# Fitting an antibody to an Smr domain

How can an antibody grip a surface that mixes charge with grease? On this Smr domain-containing protein from Actinomycetes, helices display arginines and carboxylates beside hydrophobic side chains, while a nearby strand offers backbone hydrogen bonds. All structures and binding outcomes here are computed, not measured.

Target: MTLTLDLHPLFRSDRDIDRAVREIIFRAAATKADRVEIISGKGSGKLRTRVLATLRQPHLKRLYRSFEADPSNQGRIVVHFG

Starting antibody Fv: VH: EVKLVESGGGLVQPGGSLRLACATSGFAFSDYEMSWVRQPPGKALEWLGFILSSKSGSTTEYSASVKGRFTISRDNSQSSLYLQMNTLRAEDSATYYCARHGWGSLSRDEYWGQGTLVTVSA VL: DIVMTQSPSSLAVSAGEKVTMNCKSSQSDFLAEFLDDFLAWYQQKPGQSPKLLIYWASDRYSGVPDRFTGSGSGTDFALTISSVQAEDLAVYYCKQSLMPETFGGGTKLEIK

Predicted complex (target, then binder):
Amino acid sequence: MTLTLDLHPLFRSDRDIDRAVREIIFRAAATKADRVEIISGKGSGKLRTRVLATLRQPHLKRLYRSFEADPSNQGRIVVHFG
Amino acid sequence: EVKLVESGGGLVQPGGSLRLACATSGFAFSDYEMSWVRQPPGKALEWLGFILSSKSGSTTEYSASVKGRFTISRDNSQSSLYLQMNTLRAEDSATYYCARHGWGSLSRDEYWGQGTLVTVSA
Amino acid sequence: DIVMTQSPSSLAVSAGEKVTMNCKSSQSDFLAEFLDDFLAWYQQKPGQSPKLLIYWASDRYSGVPDRFTGSGSGTDFALTISSVQAEDLAVYYCKQSLMPETFGGGTKLEIK
Repeated sequence: MTLTLDLHPLFRSDRDIDRAVREIIFRAAATKADRVEIISGKGSGKLRTRVLATLRQPHLKRLYRSFEADPSNQGRIVVHFG
Repeated sequence: EVKLVESGGGLVQPGGSLRLACATSGFAFSDYEMSWVRQPPGKALEWLGFILSSKSGSTTEYSASVKGRFTISRDNSQSSLYLQMNTLRAEDSATYYCARHGWGSLSRDEYWGQGTLVTVSA
Repeated sequence: DIVMTQSPSSLAVSAGEKVTMNCKSSQSDFLAEFLDDFLAWYQQKPGQSPKLLIYWASDRYSGVPDRFTGSGSGTDFALTISSVQAEDLAVYYCKQSLMPETFGGGTKLEIK
């Protein structure tokens, strides 16, 4: 199962981004999803940077296995579970 | 203007089936997660399940009380959400609401329909 | 399932008074630290559908008056109305959206 969080229309504040990312990561872990796709949109370097910072929070890192932040696809981050 | 309108409620016998619809307008339906919530007369709200956006594969989850008996589906071409209710019981008698979540969130039921009444009468 | 216990079950106050109602989660381990992200408050006036007041434990939804404040963290959350108005007559529900999602039993607010 893949969950998708599209942040492009939700770009409001770092707090909103943190809350949305934390919510989808916890939901993915709780429902035993295979992965989460976080879509920030092209040209959203600040949004992408904020998402990466959120994913590195120690309590979130315990919930997932890894993530892919391919420099060639800056509009998407993939988080792997299980 | 975001609008949600439930329909299909009515009187049904125990063991029967009923299909509820939630007609939506004023937003890009396929992009939003949707939920069903019910309220027995004079009692608390009860979450029944959700269906995720098309980007999340329209995946569903259900409360234990209805899992296996109820099915949530969506028709994005009609901007409509559905609840198929099978093997109905007296405890399923309630007002049924559809709700639209906030963008990318399950924690915010931002818009609610007016509700449709289901009565399961022995 | 996470049980959300609301207290009191009902109360009656005079207009202008401050009211606090509580919502307590049965989740008490490290997962409780995530409840702030999944805790919302809803208002249901007589004969109406529920309306969102507060999400993420403390954030007011658009159009919600400043007199409504969500607070708390972990297992203990509160909704405060700083100066109750006649139109605040309603049942108030907390909801947690960890899986599965559950509502509290509600707090009925009456205005004397």

Numbering runs sequentially along each chain. Binder residues carry VH or VL; all others are the target's. The parent is the best design so far.

## The aromatic contacts

The first design combines VH W103->Y and VL F34->I. The tryptophan hydrogen-bonds to the D6 backbone and touches D6, P9 and L10; the phenylalanine lies against F26, H59, L60 and L63. How does this design compare with the parent?

Result: Predicted affinity is about the same, so the parent stays. The tyrosine keeps only the packing on D6 and L10, the isoleucine only F26 and H59. The contacts do not explain why these losses are tolerated.

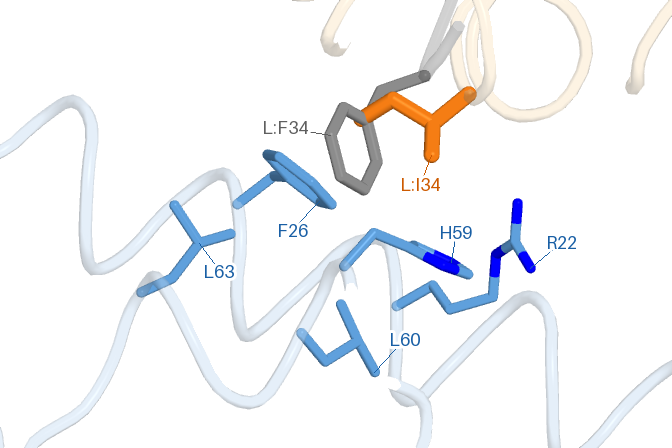
VL F34->I near F26, H59, L60 and L63, with the old side chain gray, the new one orange and target residues blue. Throughout, dashed lines are the polar contacts of just the one model drawn; the discussion ignores those that don't recur across predictions.

Now pair VH W103->Y with VH L106->F. The leucine rests on R27, its backbone hydrogen-bonded to E23. Is this pair neutral for binding?

Result: No, it is predicted to help, and both changes carry forward. The backbone bonds persist, and the phenylalanine adds packing on E23 and I24. Its ring may fill the helix surface better, though neither change is tested alone.

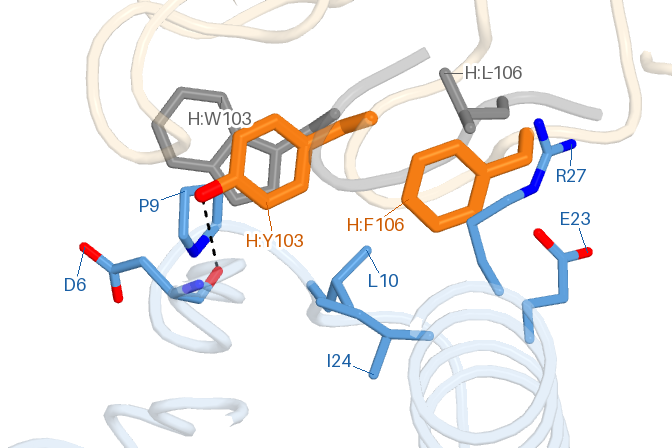
VH W103->Y and VH L106->F with D6, P9, L10, E23, I24 and R27.

## Strand edge and helix face

Consider VH F50->L with VH S56->L. The phenylalanine packs against R27; the serine touches L3 and hydrogen-bonds to the T4 backbone. Is binding worse or better?

Result: Far worse, in the prediction. VH L50 hardly reaches R27, and VH L56 keeps L3 but loses the hydrogen bond. Either loss could be responsible.

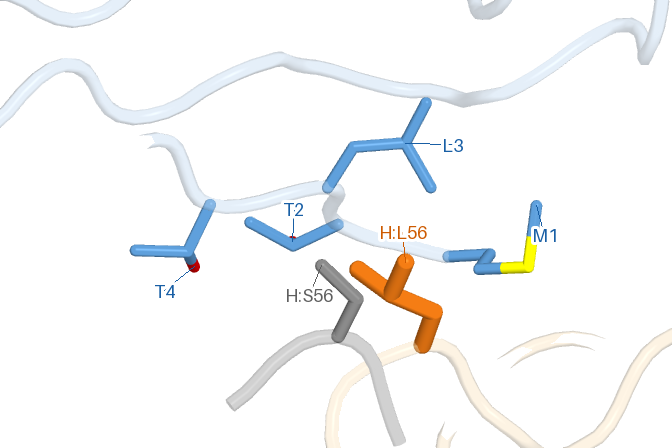
VH S56->L beside M1, T2, L3 and T4.

VL W56 covers D16 and R19 and hydrogen-bonds to E23. Does VL W56->F impair binding?

Result: Yes, modelled binding weakens. The phenylalanine holds R19, adding a backbone hydrogen bond, but loses D16 and E23. The indole's breadth and NH donor probably both matter.

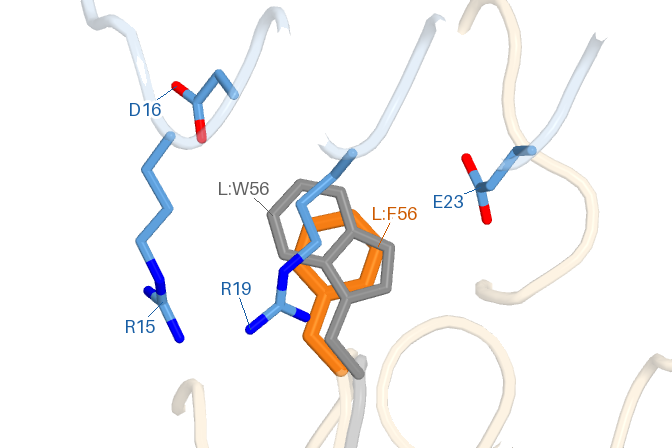
VL W56->F among R15, D16, R19 and E23.

VH G104 only grazes L5 and E23. Suppose we need a binder at least as good as the parent: does VH G104->L clear that bar?

Result: It roughly matches the parent's predicted binding, without replacing it. The leucine meets L5, L10 and F11, so there seems to be room, but extra contact brings no evident gain.

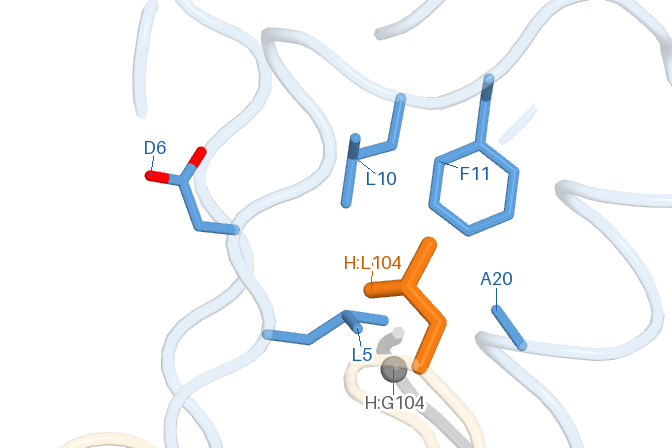
VH G104->L near L5, L10 and F11.

Imagine VH G104->L together with VL D37->E. The aspartate lies against R22 and forms salt bridges with R19 and R22. How would affinity compare?

Result: Predicted affinity is lower. The leucine touches L5 and D6, while the glutamate keeps R22 but loses R19. Since the leucine alone is neutral, the likely cause is a longer side chain misplacing the same charge.

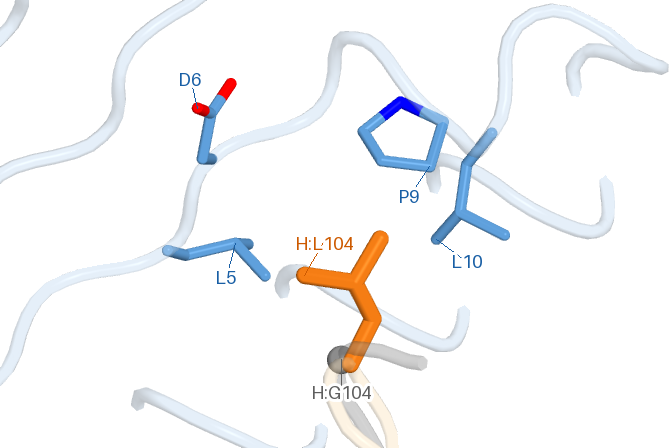
VH G104->L with L5, D6, P9 and L10.

Next come VH Y103->M and VL F30->R. The tyrosine packs on D6 and L10 and bonds to the D6 backbone; the phenylalanine leans on R62. How does this design measure up?

Result: It is predicted to fall short. Methionine retains only L10, and the arginine puts positive charge near R62. Lost contact and repulsion may both contribute.

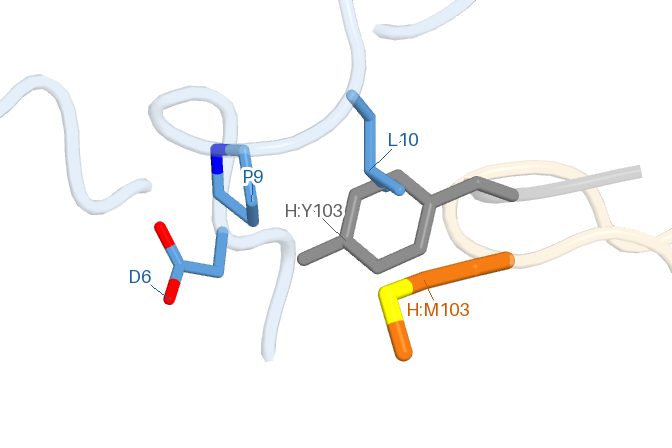
VH Y103->M beside D6, P9 and L10.

Take VH G104->S, at the glycine skimming L5 and E23, with VL D37->L, at the aspartate bridging R19 and R22. Is the combination neutral?

Result: No, it is computed to be detrimental. The serine gains hydrogen bonds to the T4 and D6 backbone, while the leucine merely rests on R22. The lost salt bridges plausibly outweigh the new bonds.

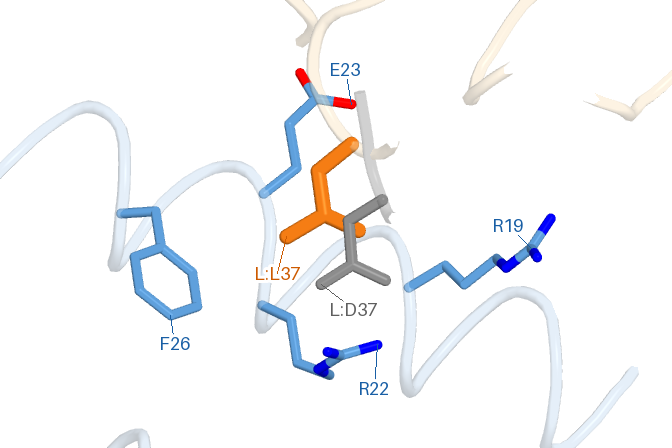
VL D37->L with R19, R22, E23 and F26.

## Around F26

VH S56 touches L3 and bonds to the T4 backbone; VL L31 sits against F26. Is binding worse or better with VH S56->N and VL L31->H?

Result: Better, by prediction, and both changes join the parent. Asparagine keeps the serine's contacts, and histidine still meets F26. The contacts do not explain the gain or say which change supplies it.

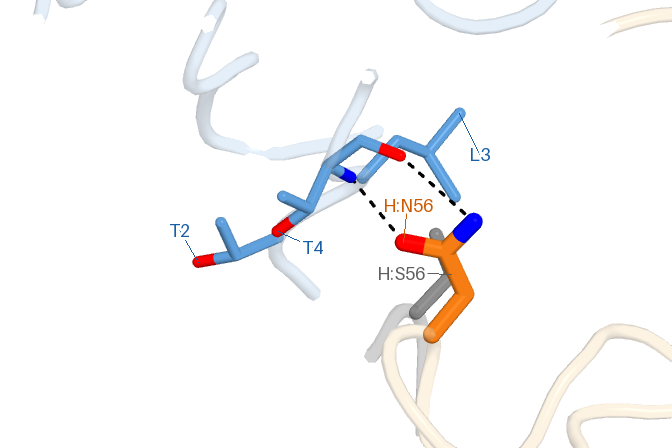
VH S56->N beside T2, L3 and T4.

VL F34 spans F26, H59, L60 and L63, and VL D37 pairs with R19 and R22. Do VL F34->L and VL D37->F impair binding?

Result: Yes, predicted binding is far weaker, and the pose shifts. The leucine has no stable contact, the new phenylalanine turns to F26, and contacts slip even in VH. Disturbing both sites probably unseats the binder.

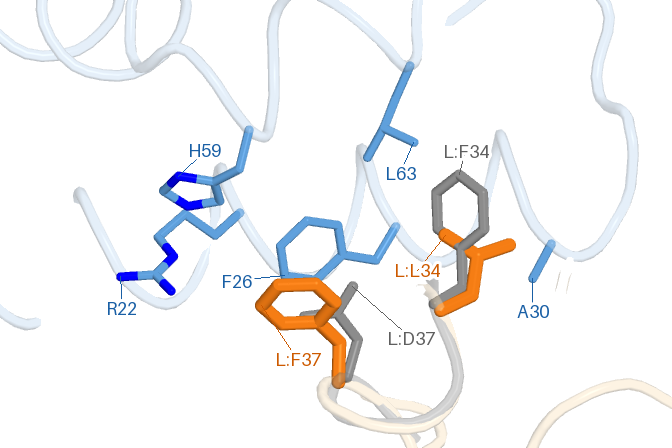
VL F34->L and VL D37->F with R22, F26, H59 and L63, the old binder laid onto the new pose.

Try VL D37->Q, at that same arginine pair, with VL M99->G, where methionine packs against R27. Is this design at least the parent's equal?

Result: No, it is predicted to fall far short. Glutamine leaves the arginines for F26, and glycine scarcely reaches R27. The missing charge is again a suspect, though the lost packing may contribute.

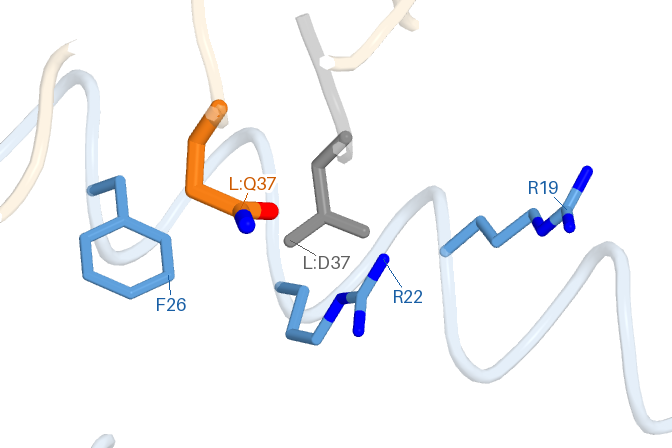
VL D37->Q near R19, R22 and F26.

Picture the parent with VL F34->G and VL L98->F. Both original residues touch F26, and VL F34 also reaches H59, L60 and L63. Where would affinity land?

Result: Lower, in the model. Glycine only brushes R22 and F26, while the new ring at VL 98 stays on F26. It apparently cannot make up for the uncovered patch.

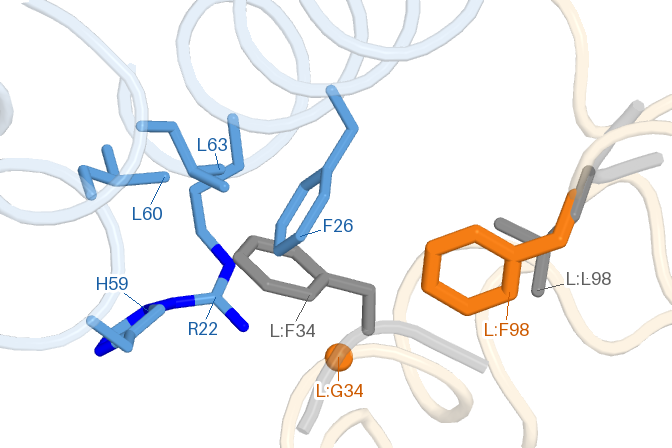
VL F34->G with F26, H59, L60 and L63.

## Around E23 and R27

VH S105 hydrogen-bonds to E23, and VL D59 forms a salt bridge with R15. How does a design with VH S105->D and VL D59->T compare?

Result: Its predicted binding falls below the parent's. The new aspartate faces the like charge of E23, and threonine offers R15 only a hydrogen bond. Both plausibly worsen the electrostatic match.

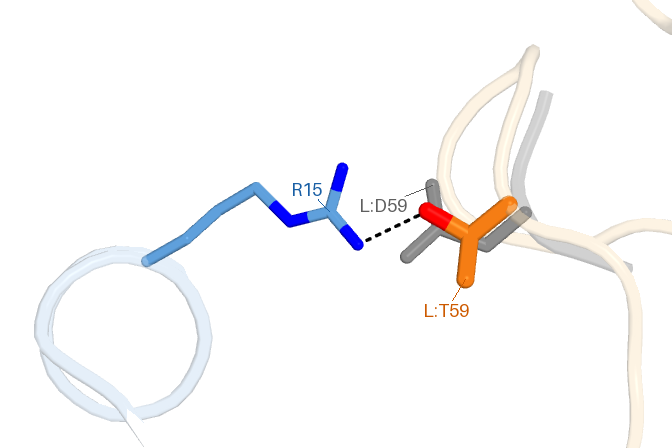
VL D59->T beside R15.

VH L52 makes only glancing contact with L3. Is VH L52->M a neutral change?

Result: No, it is predicted to be beneficial and carries forward. Methionine packs against L3 and R27, and VH E33 gains a salt bridge to R27. The longer, flexible chain probably fills a gap that leucine leaves.

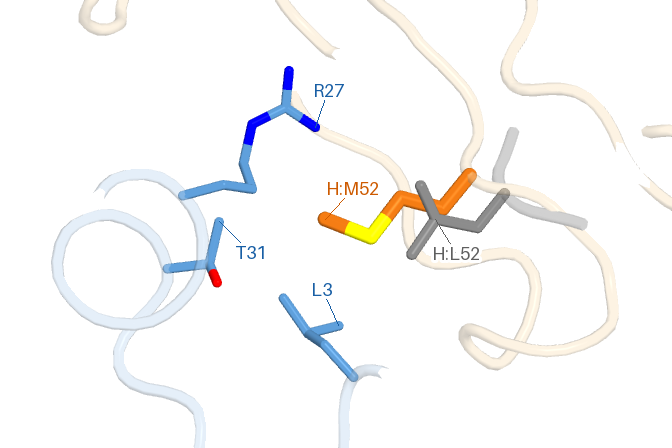
VH L52->M with L3, R27 and T31.

Now combine VH S105->R, at the serine bonded to E23, with VL F34->Y, at the ring spanning F26, H59, L60 and L63. Is binding worse or better?

Result: Worse, as modelled. The arginine settles on F11 instead of pairing with E23. Tyrosine bonds to the H59 backbone but loses L60, and salt bridges to R19 and R27 disappear elsewhere. Either change may disturb the fit.

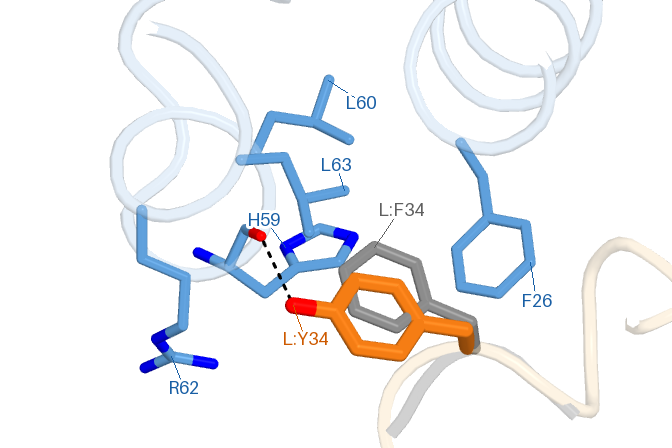
VL F34->Y among F26, H59, L60, R62 and L63.

## What the target asks for

The best design carries VH L52->M, VH S56->N, VH W103->Y, VH L106->F and VL L31->H. It is predicted to bind far better than the start, with a confidently modelled interface.

Final design: VH: EVKLVESGGGLVQPGGSLRLACATSGFAFSDYEMSWVRQPPGKALEWLGFIMSSKNGSTTEYSASVKGRFTISRDNSQSSLYLQMNTLRAEDSATYYCARHGYGSFSRDEYWGQGTLVTVSA VL: DIVMTQSPSSLAVSAGEKVTMNCKSSQSDFHAEFLDDFLAWYQQKPGQSPKLLIYWASDRYSGVPDRFTGSGSGTDFALTISSVQAEDLAVYYCKQSLMPETFGGGTKLEIK

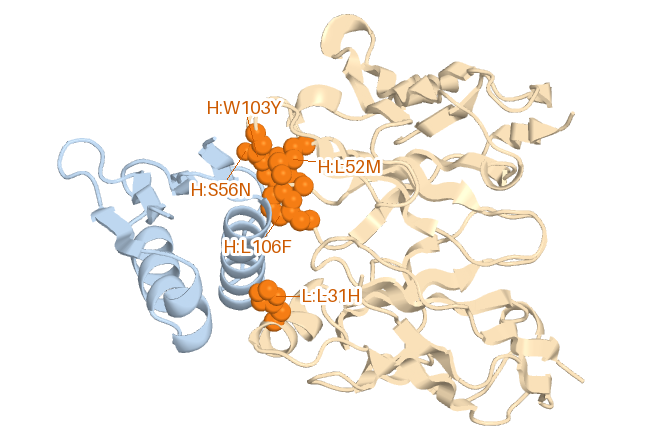
The final complex, target pale blue and binder pale orange, with side chains that differ from the start as orange spheres.

The predictions favor carboxylates facing the arginines: above all aspartate at VL 37 for R19 and R22, supported by VL D59 at R15 and by VH E33 and VL E101 at R27. They favor small or moderate polar side chains at VH 105 for E23 and VH 56 for the T4 backbone.

For packing, they favor tryptophan at VL 56, methionine at VH 52, and aromatic rings at VH 50, VH 103 and VH 106. VL F34 covers the F26 patch, although isoleucine is tolerated in one pairing. Many of these preferences rest on paired changes and remain inferences.

Avoid lengthening or neutralizing VL D37, stripping the side chain from VL 34, or placing like charges beside E23 or R62.